The binder covered a surface of archaeal translation initiation factor 5A formed by β-strands and their connecting loops, where exposed leucine, methionine and tyrosine side chains lay between acidic patches. All structures and effects on binding described here were inferred by computation, not observed in experiments.

Target sequence: MGEMKEVSDLKEKQIILVEGEPCKIIKISSSMPGKHGHAKYSIETVGVFDGQKRNLSEPSDTKVEIPDVERGKAQVLSLSGESAQLMSMSDYETFEVKIPGELQGKLEEGEEVDYIQAEGRRKIERKSQK

The starting design was a 75-residue helical minibinder that met this surface mainly through its first two helices.

Starting sequence: MSRRLRQALRDLEAYIERIIARARAAGGVSPQARRQLESHHGLLEYLANDPNVPPAGIRIVHRLMRMIEDFLRDN

Predicted complex (target, then binder):
Amino acid sequence: MGEMKEVSDLKEKQIILVEGEPCKIIKISSSMPGKHGHAKYSIETVGVFDGQKRNLSEPSDTKVEIPDVERGKAQVLSLSGESAQLMSMSDYETFEVKIPGELQGKLEEGEEVDYIQAEGRRKIERKSQK
Amino acid sequence: MSRRLRQALRDLEAYIERIIARARAAGGVSPQARRQLESHHGLLEYLANDPNVPPAGIRIVHRLMRMIEDFLRDN
């Protein structure tokens, strides 16, 4: 269960829910309308899991939901085609993920990766730095 | 021992057994199979040193490590 924030309090790289989808903010800009209007925020985002752009244009006091986002480390147990079987190093849960395109062919069994989890879904973010 | 750790150890055992079975059927250990077994041995070493793994888990980890070691020594 996430918290609510006003769009005026958002920053780049934060993750918010847009139409129920976790999206990472890549750009925020604001404009000052005329004397009697409200500041408007233009927020460009990219879906964490689907890579789709989602843009918002909202008054400064509009509230958005901040999803619970977890990051962790996992070991690669096996590789099969475009998928990897991982084991979380914090609680030993095993799970399957699709290997991101930029990591295709670059992972090895036994390697440690960083992953992100939100809304019951998981994705490899990068190879872990030792 | 937690359900997740037990499942992870069962999954590791299955992967190791499959690699060994394939190597025996092929009449030898390929360089790839050797790397896979050595990588799983490294993961098992990590688990053997993890304070969150209880004694029952440690015993399984050591058994799997010995399985790999014995196989690689003999092949």
């Amino acid at each position: 269960m996430g918290e609510m924030k006003e769009v005026s309090d958002l920053k780049e790289k934060q993750i918010i829910l847009v139409e129920g989808e976790p999206c990472k903010i890549i750009k925020i800009s604001s404009s000052m309308p005329g004397k009697h209007g409200h500041a408007k925020y233009s927020i460009e985002t990219v879906g964490v899991f689907d890579g789709q752009k989602r843009n918002l244009s909202e008054p400064s006091d509009t509230k958005v939901e901040i999803p619970d986002v977890e990051r962790g480390k996992a070991q690669v147990l096996s590789l099969s085609g475009e998928s990897a079987q991982l084991m979380s190093m914090s609680d030993y849960e095993t799970f399957e993920v699709k290997i991101p395109g930029e990591l295709q062919g670059k992972l090895e069994e036994g390697e440690e990766v960083d992953y992100i989890q939100a809304e019951g879904r998981r994705k490899i973010e990068r190879k872990s730095q030792k | 021992m937690s359900r997740r750790l037990r499942q992870a150890l069962r999954d590791l055992e299955a992967y190791i057994e499959r690699i060994i079975a394939r190597a025996r059927a092929a009449g030898g250990v390929s360089p790839q199979a050797r790397r896979q077994l050595e990588s799983h041995h490294g993961l098992l070493e990590y688990l053997a040193n993890d304070p969150n793994v209880p004694p029952a888990g440690i015993r399984i980890v050591h058994r799997l490590m010995r399985m790999i070691e014995d196989f690689l020594r003999d092949n």

Each mutant was compared with its parent, the best design up to that point. All mutations were in the binder, and residues of the target are identified as such.

The first mutant combined R4Q, Q36Y and L47W. In helix 1, R4 had formed salt bridges with target D91 and E93, while in helix 2, Q36 had hydrogen-bonded to target E109 and L47 had rested against target Y92. Predicted affinity was lower, and the parent was kept. The mutant could not be placed reliably on the target. Lost charge pairing or crowding by the larger rings may have contributed, but the effects were not separable.

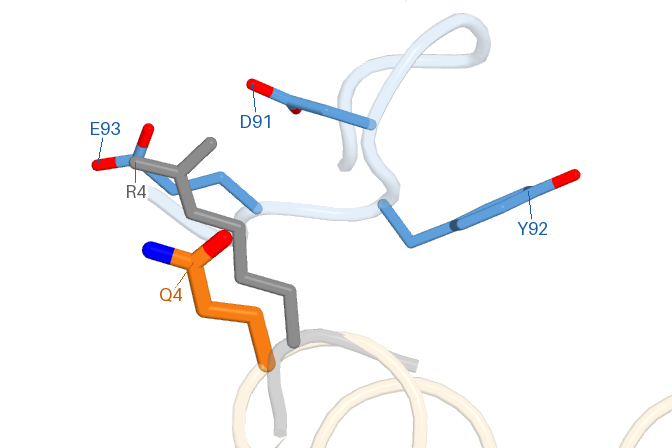
R4Q near target D91, Y92 and E93, with the old side chain in gray, the new one in orange and target residues in blue. Each close-up shows one of several predicted models, with close polar atoms joined by dashes; the text follows the consensus of the predictions, so the two can differ.

Y46R replaced a helix 2 tyrosine that lay against target M89. The mutant was about level with the parent by the score and was not retained. The arginine made a hydrogen bond to target Q75 and a salt bridge with target E112, so new polar contacts apparently offset the lost packing.

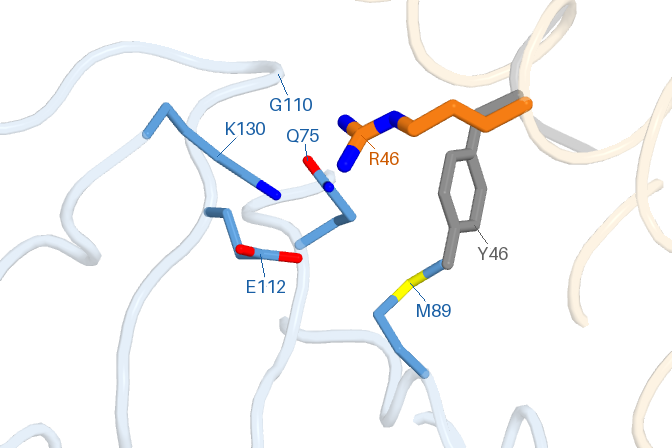
Y46R with target Q75, M89, G110, E112 and K130.

L47M changed the helix 2 leucine that touched target Y92. This mutant was superior by the score and became the parent. M47 still met target Y92, and other contacts appeared: L12 reached target M87, while Y46 packed against target Y92 and hydrogen-bonded to the backbone of target M89. The flexible, unbranched methionine probably let the surrounding nonpolar surfaces settle together more closely.

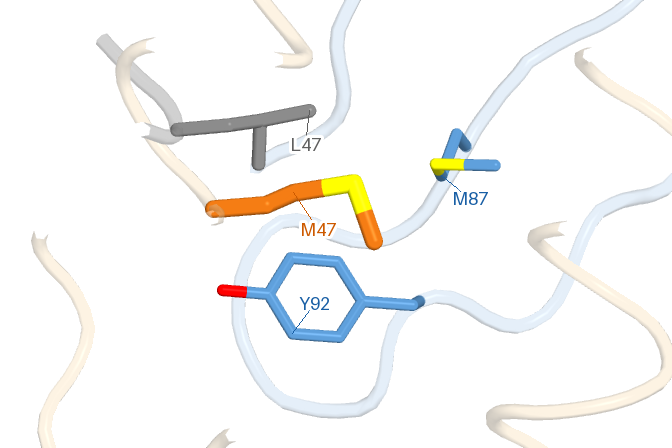
L47M beside target M87 and Y92.

R4Y, L12V and Y46E were introduced together. R4 had paired with target D91 and E93, L12 in helix 1 had contacted target M87, and Y46 had engaged target M89 and Y92. Predicted affinity hardly changed, and the parent stayed. Y4 lay against the same acidic residues without salt bridges, and V12 and E46 only grazed the target. A new hydrogen bond from D11 to target Q85 and packing of V53 against target Y92 may have compensated.

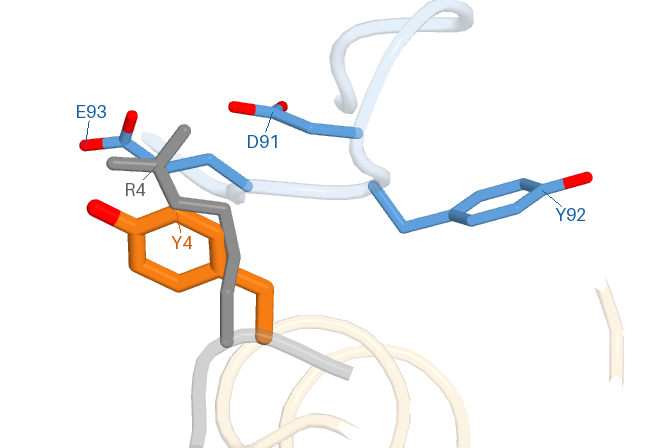
R4Y with target D91, Y92 and E93.

Q36N shortened the helix 2 amide that touched and hydrogen-bonded to target E109. By the score it was comparable to the parent, so Q36 remained. Asparagine preserved both interactions, which suggested that either amide could span the distance.

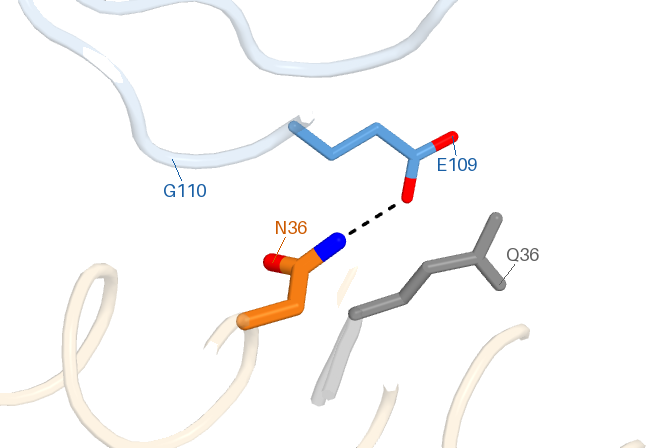
Q36N next to target E109 and G110.

R4M removed the positive charge that faced target D91 and E93. Predicted affinity was essentially unchanged, and the mutation was not adopted. Methionine packed against both residues, implying that the salt bridges added little net benefit, as is common for ion pairs exposed to water.

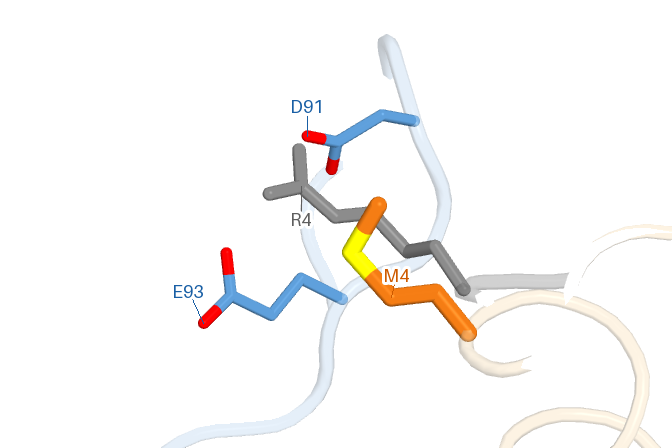
R4M opposite target D91 and E93.

In the loop after helix 2, D50E lengthened an aspartate that hydrogen-bonded to target Y92. The mutant was far inferior by the score and was discarded. No dependable model of its complex emerged. Since the charge was conserved, the likely cause was geometric: an extra methylene may have displaced the carboxylate from the tyrosine or disturbed the loop.

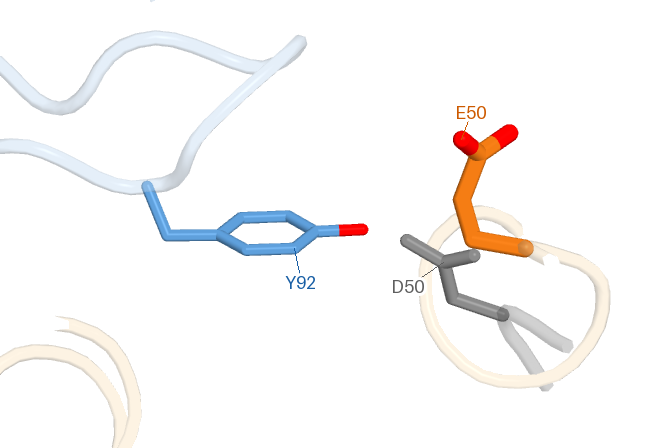
D50E beside target Y92.

V53K altered a valine in the same loop that only brushed target Y92. Predicted affinity came out lower, and valine was kept. The lysine hydrogen-bonded to the backbone of target S90 and lay against target D91 and Y92, but L12 lost target M87 and Y46 lost its bond to the backbone of target M89. Gains at the rim seemed to have come at the expense of more useful central contacts.

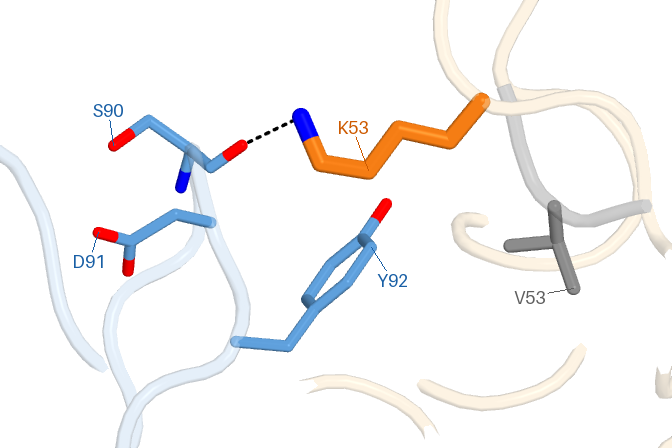
V53K with target S90, D91 and Y92.

L5H, M47Y and D50P changed residues that surrounded target Y92, L5 and M47 through packing and D50 through a hydrogen bond. The result was a much lower predicted affinity, and none was carried forward. The binding arrangement was uncertain. Proline could not supply the aspartate's hydrogen bond, and the more polar rings may have fitted poorly around the tyrosine, although no single mutation could be blamed.

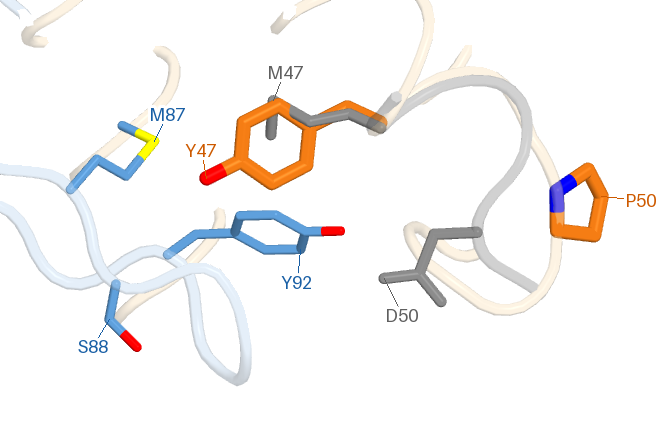
M47Y and D50P, laid onto the parent's pose, with target M87, S88 and Y92.

M47F and V53M enlarged two hydrophobic residues, the first in contact with target Y92 and the second at its fringe. By the score the pair was far inferior, leaving the parent in place. Modelling gave no trustworthy placement. Tryptophan, tyrosine and phenylalanine at position 47 had now each appeared in an inferior mutant, suggesting too little room for a ring, though each had been accompanied by other changes.

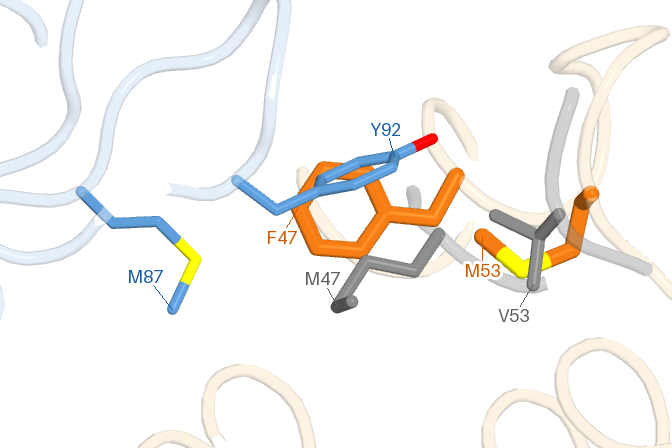
M47F and V53M near target M87 and Y92.

D11K reversed the charge of a helix 1 residue in marginal contact with target T94, and G57S changed a helix 3 residue with no persistent target contact. Predicted affinity stayed about the same, and neither was retained. K11 packed against and hydrogen-bonded to target T94, while S57 remained unengaged. The added contacts did not explain the neutral result.

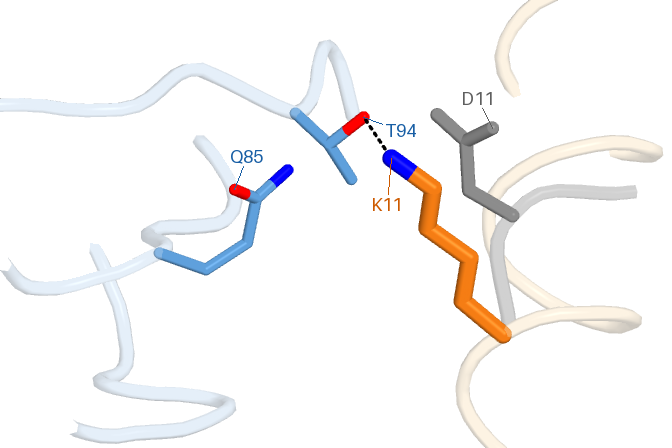
D11K with target Q85 and T94.

The next mutant carried R4V, D11G and L43D. R4 had paired with target D91 and E93, D11 had lightly touched target T94, and L43 in helix 2 had sat against target Q75 and M89. It proved far inferior by the score and was dropped. Its position on the target could not be established. Because other replacements at positions 4 and 11 had been tolerated, suspicion fell on burying a carboxylate at position 43, although glycine could also have destabilized helix 1.

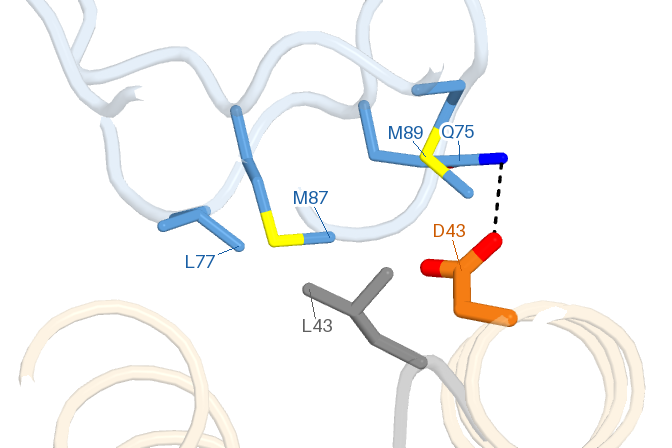
L43D among target Q75, L77, M87 and M89.

R4K and Y15A both lay in helix 1, where R4 bridged to target D91 and E93 and Y15 leaned on target L77. Predicted affinity was much higher, and this mutant became the parent. K4 kept a salt bridge with target E93, and A15 still touched target L77. These contacts did not account for so large a gain. Alanine may have stabilized the helix or allowed a closer approach than the bulky tyrosine, but neither mutation was tested alone.

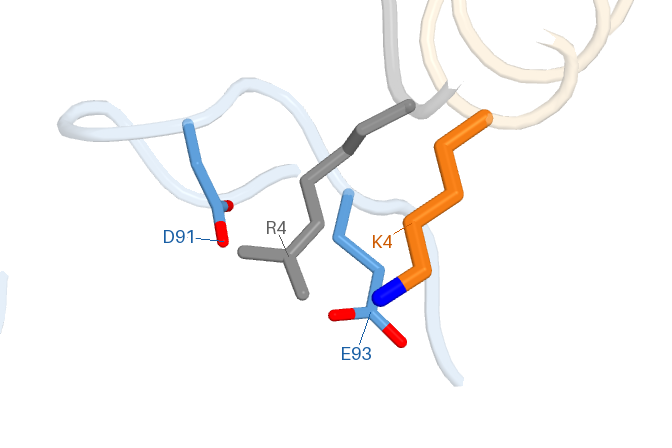
R4K facing target D91 and E93.

Further along helix 1, R18Q replaced an arginine that skimmed target L77, S78 and Q85. Mutant and parent were similar by the score, and arginine stayed. Glutamine made no lasting contact with the target, consistent with a peripheral position that contributed little in this parent.

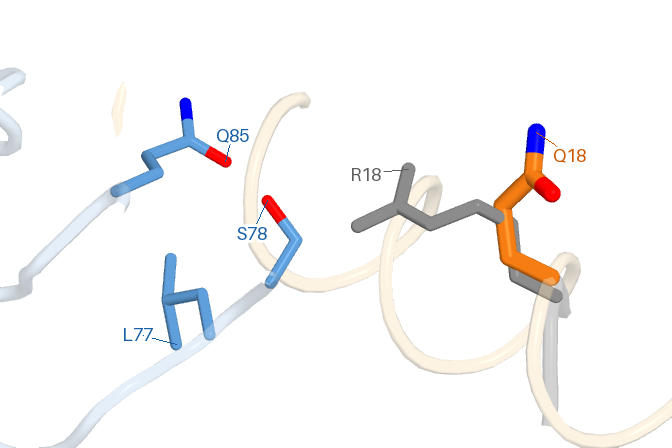
R18Q near target L77, S78 and Q85.

A8G in helix 1 was combined with H40Y and L43F in helix 2. A8 had touched target Y92, H40 had hydrogen-bonded to target Q75 and contacted target L77, and L43 had lain against target Q75, M87 and M89. The combination was superior by the score, and all three mutations were carried forward. Y40 hydrogen-bonded to the backbone of target V76 and G110 and packed against target L77, E109 and G110. F43 kept the leucine's partners and added target Y92, M47 gained target M87, and G8 made only glancing contacts. Fuller coverage by the two rings plausibly outweighed the lost hydrogen bonds to target Q75, including one from the backbone of S39, but individual contributions were unresolved.

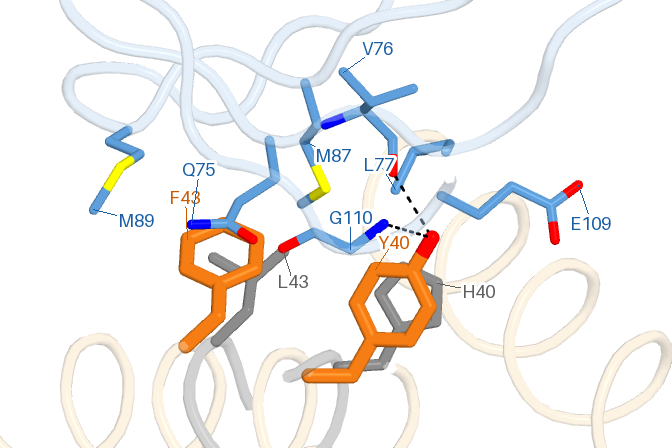
H40Y and L43F with target Q75, V76, L77, M87, M89, E109 and G110.

K4W, L5V and M47L were made together. K4 had formed salt bridges with target D91 and E93, L5 had touched target Y92, and M47 had contacted target M87 and Y92. The mutant had lower predicted affinity, and the parent was retained. W4 lay against the acidic pair without charge pairing. V5 and L47 still met target Y92, but both position 47 and L12 lost target M87. This echoed the earlier advantage of methionine over leucine, although the other two mutations may have shared responsibility.

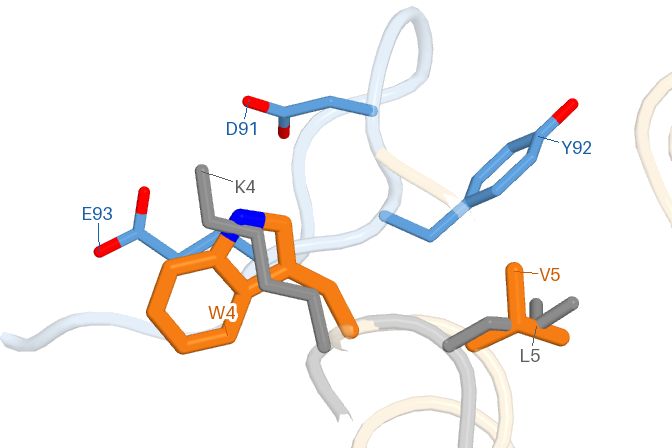
K4W and L5V beside target D91, Y92 and E93.

The best design overall carried R4K, A8G, Y15A, H40Y, L43F and L47M. It was far superior to the starting design by the score, and its interface was predicted with confidence.

Final sequence: MSRKLRQGLRDLEAAIERIIARARAAGGVSPQARRQLESYHGFLEYMANDPNVPPAGIRIVHRLMRMIEDFLRDN

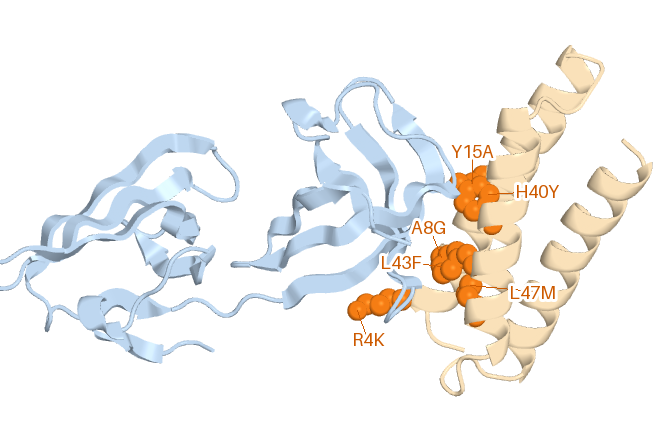
The final complex, with the target in pale blue, the binder in pale orange and side chains that differ from the start as orange spheres.

Taken together, the predictions favored a hydrophobic center over target L77, M87, M89 and Y92. In the best design this came from phenylalanine at binder position 43, flexible methionine at 47, leucines at 5 and 12, and a tyrosine at 40 that also hydrogen-bonded to the target backbone. Target Y92 was enclosed by L5, F43, Y46, M47 and V53 and hydrogen-bonded to D50, where the short aspartate was strongly preferred to glutamate. A small alanine at 15 against target L77 was favored in combination with lysine at 4 near target D91 and E93.

At the rim, binder R22 and R35 paired with target E109 and E108, respectively, although neither was varied, and positions 4, 11, 18, 36 and 46 each accepted some replacement with little change in predicted affinity. The predictions argued against lengthening D50 or placing lysine at 53 and, on the less direct evidence of combined mutations, against aromatic rings at 47 or a negative charge at 43.